# Side-chain replacements in a nanobody against a bacterial luciferase domain protein

The target was a bacterial luciferase domain-containing protein, possibly represented here by a single domain. The site comprised a patch of strands and an adjoining loop. All structures and binding effects described here were computed, and none was measured.

Target sequence: MDTPSVNRIAETVSAWPGIQTDRLPSNGTDFLLGRREIGHVHGNDSVDIPFPRRVRDELVAAGRAQPHHWLVQSGWVTIPLCTATDVERAIELLKLSYELAVN

Starting nanobody: QVQLQESGGGLVQAGGSLRLSCAASGYTVSSINMGWYRQAPGKEREFVAAILSDGDTLYADSVKGRFTISRDNAKNTVYLQMNSLKPEDTAVYYCAAIFLKEGDKVYWGQGTQVTVSS

Backbone model:
């Protein structure tokens, strides 16, 4: 995905109350709420988001996200960023992770 | 530099047990996600088990109830106890250190052969 579209993810998420951002290697961005990770972006390529296992299973079964490549049995999901629709879905699922963290 | 050294592989009869070890250097095993993966001839490398930095453990369905992952922080070592071994468990077993925030960087050991005879 192009850089402006990926930057929109960080611009959107960083505006949420309490979000801190950290720079990661390989042009990555980490989104934190206190000590809890909300999710992170790998360059322009993908977003990884941690969920409770049951939520992860529902998202994967619905085709909303993929299992994490290496931790395939974990609560982590991956959203490849291939289209503008993927960027919108990444923001939506980051919002879900955020809402679970604030509640 | 992250380095992983597996040991404990070998030849064992079906129904037997083995314990694999993965000694780590260059980082602390309790601070990251550690895993075991295996690769049979002609197949893709597949997930077996992981112990996450928070202590949670994960298992592939094919090994649940038979394999146990653990870590010994004093020895900076991760273990895979393999019980009730079957011929389909035959593979090269690889220890992995998984750094999620470094672009999903995975450091691999050299592998240790496990062969289960019928």
């Amino acid at each position: 995905m192009d850089t402006p579209s990926v930057n929109r993810i960080a611009e959107t998420v960083s505006a949420w109350p309490g979000i801190q951002t950290d720079r990661l290697p390989s042009n990555g961005t980490d989104f934190l709420l206190g000590r809890r990770e909300i999710g992170h972006v790998h360059g322009n390529d993908s977003v990884d988001i941690p969920f409770p296992r049951r939520v992860r299973d529902e998202l994967v079964a619905a085709g909303r996200a993929q299992p994490h490549h290496w931790l395939v049995q974990s609560g982590w999901v991956t959203i490849p960023l291939c289209t503008a629709t993927d960027v919108e879905r990444a923001i939506e699922l980051l919002k879900l992770s955020y809402e679970l963290a604030v509640n | 530099q992250v380095q992983l050294q597996e040991s404990g592989g070998g030849l064992v009869q079906a129904g037997g047990s083995l314990r694999l070890s993965c000694a780590a250097s260059g980082y602390t095993v309790s601070s990251i996600n550690m895993g075991w993966y295996r690769q049979a001839p002609g197949k893709e490398r597949e997930f077996v088990a992981a112990i996450l930095s928070d202590g949670d453990t994960l298992y592939a369905d094919s090994v649940k109830g038979r394999f146990t992952i653990s870590r010994d922080n004093a020895k900076n070592t991760v273990y895979l106890q393999m019980n009730s071994l079957k011929p389909e468990d035959t593979a090269v077993y690889y220890c992995a250190a998984i750094f999620l925030k470094e672009g999903d960087k995975v450091y691999w050991g050299q592998g240790t052969q496990v062969t289960v005879s019928s």

On the target, the strands contributed L24, P25, D30, E37, H40, H42, D48 and W76, and the loop contributed H68 and W70 through S74. Residues are numbered sequentially along each chain, without an antibody numbering scheme. Every replacement was made in the binder, on the best design so far, called the reference.

Candidate 1 carried T57→I + D104→N. T57 in CDR2 had no steady contact, while D104 in CDR3 hydrogen-bonded to target H42 and H68 near the like-charged D48. The candidate ranked higher and became the reference. N104 kept those bonds and added one to D48, whereas I57 stayed clear of the target. Relief of charge repulsion may have helped, although neither replacement was tested alone.

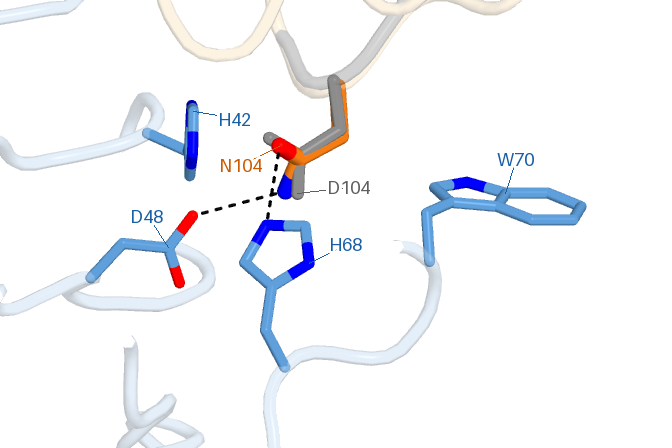
D104→N with target H42, D48, H68 and W70, showing the old side chain in gray, the new one in orange and target residues in blue. The close-ups each come from a single predicted structure, whose polar contacts are dashed; some don't hold up in repeat predictions, and the text doesn't count them.

Candidate 2 combined L58→S + K101→Y. L58 in CDR2 lay against target Q73 and S74; K101 in CDR3 touched target L24 and formed salt bridges with D30 and E37. The rank was about level, and the reference stayed. S58 retained only Q73. Y101 met L24, E37 and H40 and hydrogen-bonded to E37, perhaps offsetting the lost charge pairing.

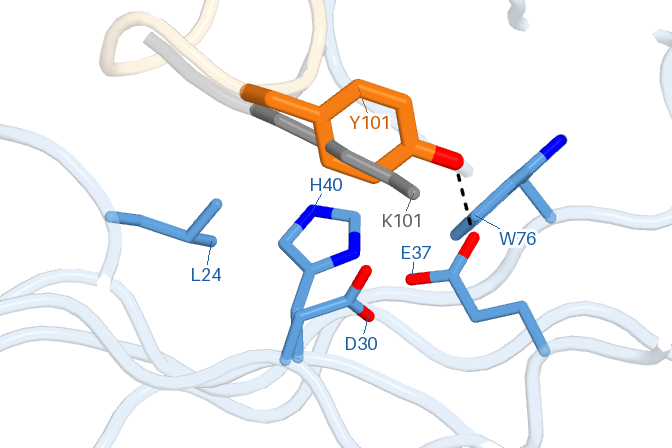
K101→Y with target L24, D30, E37, H40 and W76.

Candidate 3 introduced L58→F + L100→P. L58 touched target Q73 and S74, and L100 in CDR3 nestled against target H68, L71 and W76, its backbone hydrogen-bonded to H40. Computed binding went down sharply. No reliable binding arrangement emerged. Proline restricts the backbone and lacks an amide hydrogen, which could have disturbed CDR3, but F58 may also have contributed.

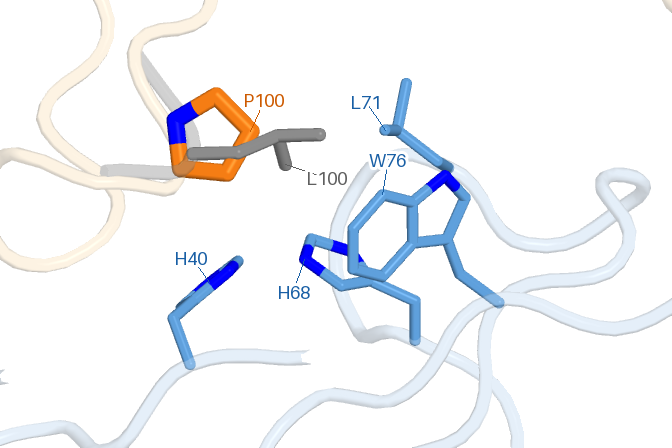
L100→P with target H40, H68, L71 and W76.

Candidate 4 changed CDR3 with E102→F + G103→N. The original residues only grazed target P25 and H42, respectively. The pair was predicted to be tolerated, without displacing the reference. F102 settled against P25 while N103 remained marginal, suggesting that this edge of the interface mattered little.

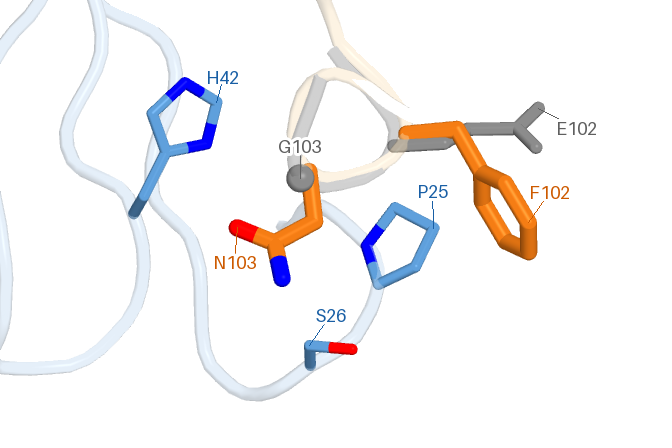
E102→F + G103→N with target P25, S26 and H42.

Candidate 5 tested I98→D, at a CDR3 residue in light contact with target W70 and L71. It ranked far lower. The complex could not be modelled with confidence. A carboxylate beside these nonpolar groups would probably be costly to strip of water, and isoleucine may also have supported the binder's loop.

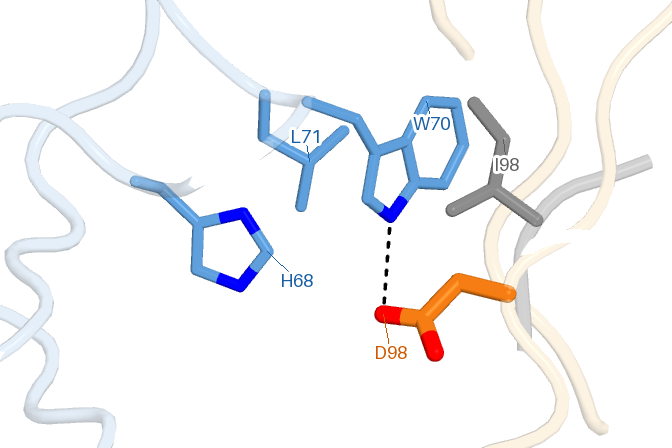
I98→D with target H68, W70 and L71.

Candidate 6 carried L100→Y, replacing the leucine held among target H68, L71 and W76. This was predicted to be severely damaging. No dependable pose was obtained, plausibly because the large, rigid ring did not fit the space leucine had occupied.

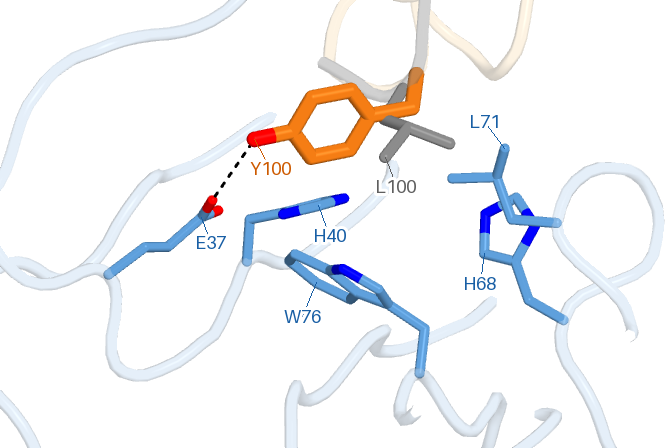
L100→Y with target E37, H40, H68, L71 and W76.

Candidate 7 paired L100→F + G103→M. L100 sat against target H68, L71 and W76, while G103 skimmed target H42. The rank fell steeply. F100 kept those neighbors and touched H40, but its backbone bond moved from H40 to H42; M103 made no lasting contact. The ring may have displaced CDR3, though the loss of glycine was not assessed separately.

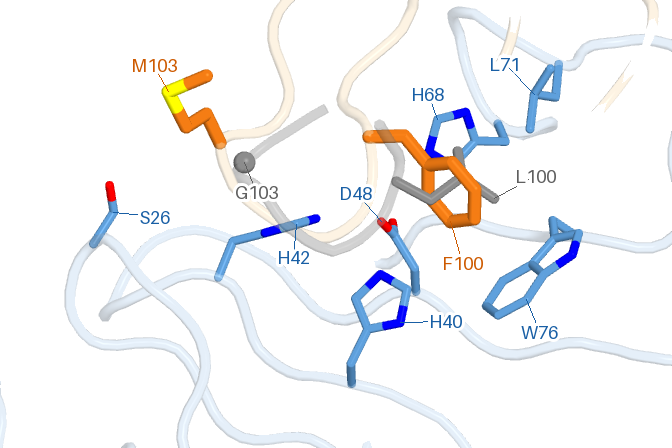
L100→F + G103→M with target S26, H40, H42, D48, H68, L71 and W76.

Candidate 8 contained E102→L + N104→S. E102 scarcely reached target P25, whereas N104 hydrogen-bonded to target H42, D48 and H68. Computed binding went down. L102 rested on P25 and the binder's G103 backbone bonded to H42, but S104 kept only H68. Serine was probably too short to maintain the polar network.

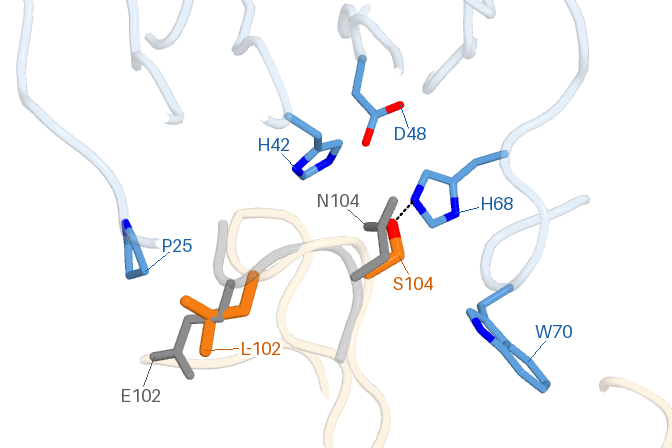
E102→L + N104→S with target P25, H42, D48, H68 and W70.

Candidate 9 carried A50→P + I98→L. A50 in CDR2 brushed target L71, and I98 brushed both W70 and L71. The candidate ranked lower. P50 and L98 pressed more closely on L71 and W70, respectively, but binder L58 lost target Q73 and binder L100 lost target H68 and W76. The local gains apparently came at the expense of the wider fit.

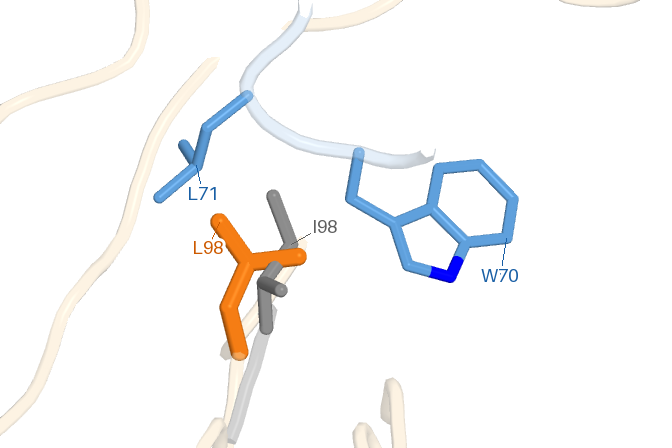
I98→L with target W70 and L71.

Candidate 10 tested V106→I, at a CDR3 position resting on target W70. The replacement was predicted to be damaging. I106 still rested on W70, so the contacts did not explain the decline.

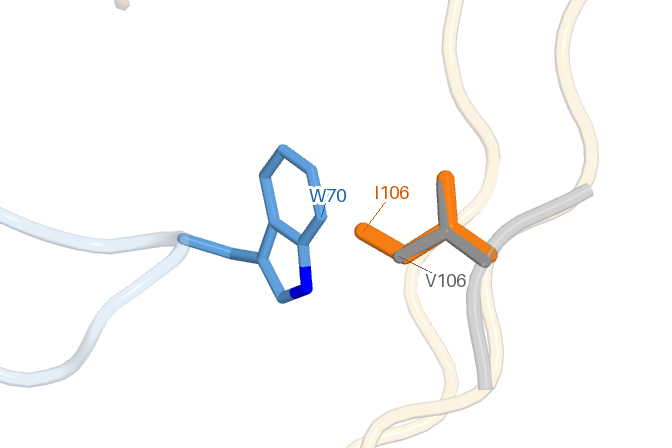
V106→I with target W70.

Candidate 11 introduced L100→Q, where leucine touched target H68, L71 and W76 and made a backbone bond to H40. Computed binding went up, and this became the reference. Q100 retained L71 and W76 without the H68 contact or backbone bond, while binder N33 and I98 engaged target L71 and W70, respectively. A slender, flexible side chain with a polar tip may have let its neighbors seat better.

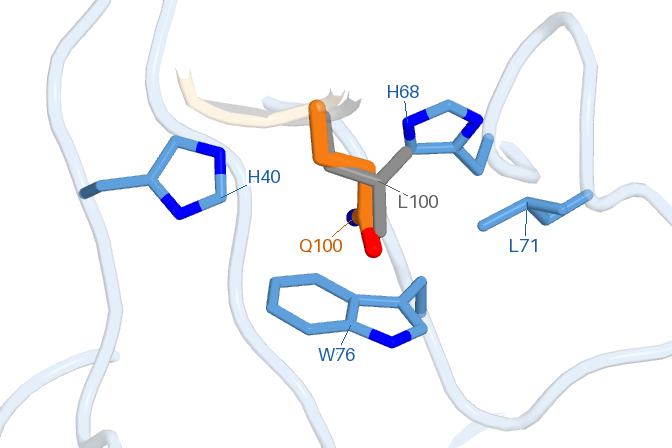
L100→Q with target H40, H68, L71 and W76.

Candidate 12 combined L58→N + Y59→F + N104→D. L58 contacted target Q73 and S74, Y59 grazed Q73, and N104 bonded to target H42, D48 and H68. The set was predicted to be advantageous and was carried forward. N58 and F59 kept their predecessors' contacts, and binder L52 shifted from target L71 to S74. D104 bonded only to H68 and again lay near the like-charged D48. Asparagine at 58 may have suited its polar neighbors, but the gain could not be assigned to any one replacement.

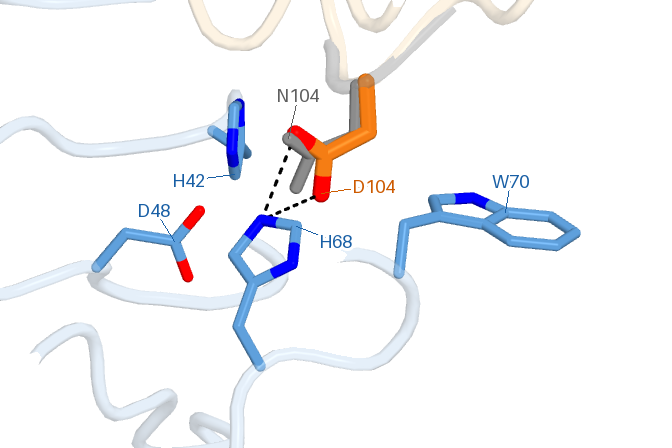
N104→D with target H42, D48, H68 and W70.

Candidate 13 carried L52→E + I98→G. L52 in CDR2 leaned on target S74, and I98 on target W70. It ranked far below the reference. E52 touched L71 and hydrogen-bonded to W76, but G98 hardly reached W70. Binder Y37 also lost its packing there, although binder N33 and A96 moved in. Disrupted packing around this tryptophan was a plausible cause, as was the new charge beside L71.

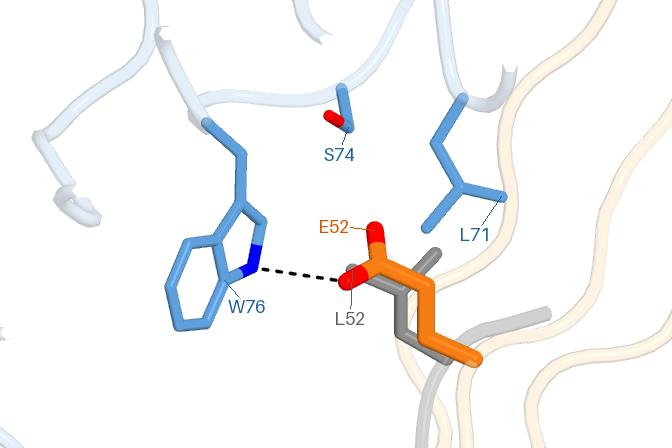
L52→E with target L71, S74 and W76.

Candidate 14 paired N33→V + Q100→H. N33 in CDR1 touched target L71, and Q100 in this reference lay against target H40, L71 and W76. Computed binding dropped substantially. V33 kept L71, whereas H100 lost it, retaining W76 and making backbone bonds to H40 and H42. This was consistent with rings fitting poorly at 100, although V33 could have shared the cost.

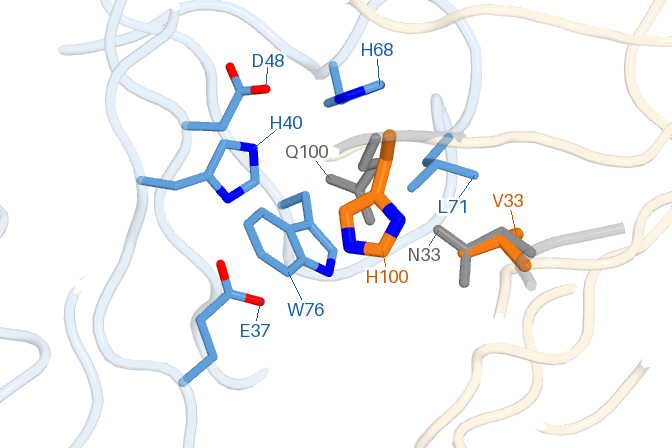
N33→V + Q100→H with target E37, H40, D48, H68, L71 and W76.

Candidate 15 tested K101→Y alone, replacing the lysine that touched target L24 and paired with D30 and E37. The change was predicted to be strongly damaging. No trustworthy pose remained, possibly through loss of the salt bridges. Tyrosine had been tolerated in candidate 2, which differed at 58, 59, 100 and 104, so its effect appeared to depend on the surrounding sequence.

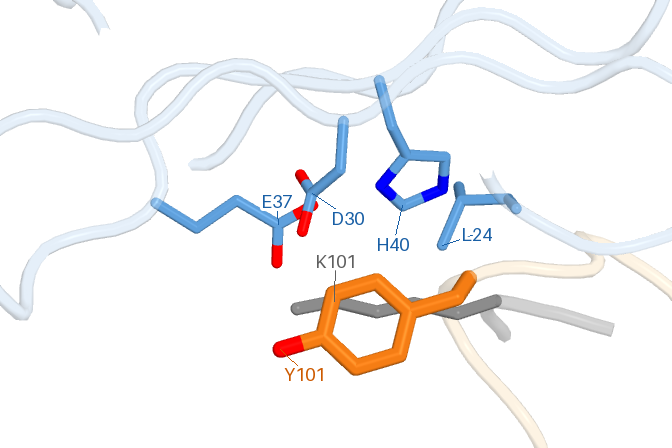
K101→Y with target L24, D30, E37 and H40.

Candidate 16 contained F59→S + D104→S. F59 barely reached target Q73, while D104 bonded to target H68 near D48. The candidate ranked much lower. S59 remained peripheral, and S104 made only glancing contacts with target H42, D48, H68 and W70. Losing the hydrogen bond may have outweighed relief of the repulsion, or removing the ring at 59 may have unsettled the nanobody.

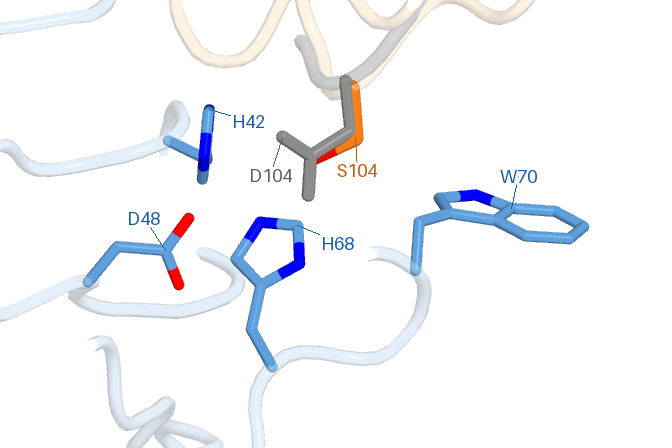
D104→S with target H42, D48, H68 and W70.

Candidate 12 was the best design overall, ranking far above the start with a confidently predicted interface. It differed from the start by T57→I + L58→N + Y59→F + L100→Q, with position 104 restored to aspartate.

Final nanobody: QVQLQESGGGLVQAGGSLRLSCAASGYTVSSINMGWYRQAPGKEREFVAAILSDGDINFADSVKGRFTISRDNAKNTVYLQMNSLKPEDTAVYYCAAIFQKEGDKVYWGQGTQVTVSS

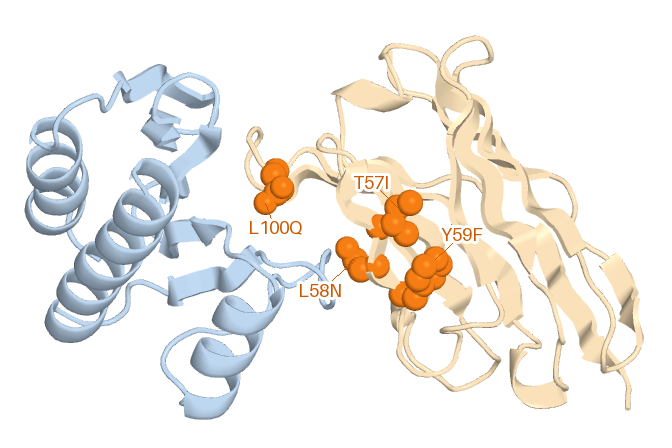
The final complex, with the target in pale blue, the binder in pale orange and side chains that differ from the start as orange spheres.

The predictions favored a binder that enclosed target W70 with Y37, I98, V106 and W108, with Y37 also bonding to its backbone. Binder N33 covered target L71, while F47, L52 and N58 followed the loop from V72 to S74; F47, like Y37 and W108, was never varied. Position 100 did best with flexible glutamine against target H40, L71 and W76. Lysine at 101 complemented the target's acidic D30 and E37, and asparagine or aspartate at 104 supplied a hydrogen bond to target H68. Positions 102 and 103 appeared more permissive.

The predictions argued against aspartate at 98, tyrosine at 100, isoleucine at 106 and, in the final background, tyrosine at 101. Other rings at 100, glycine or leucine at 98 and serine at 104 also appeared unfavorable, though only in combined replacements. Preserving the fit around the target's W70 and L71 seemed to matter more than adding contacts.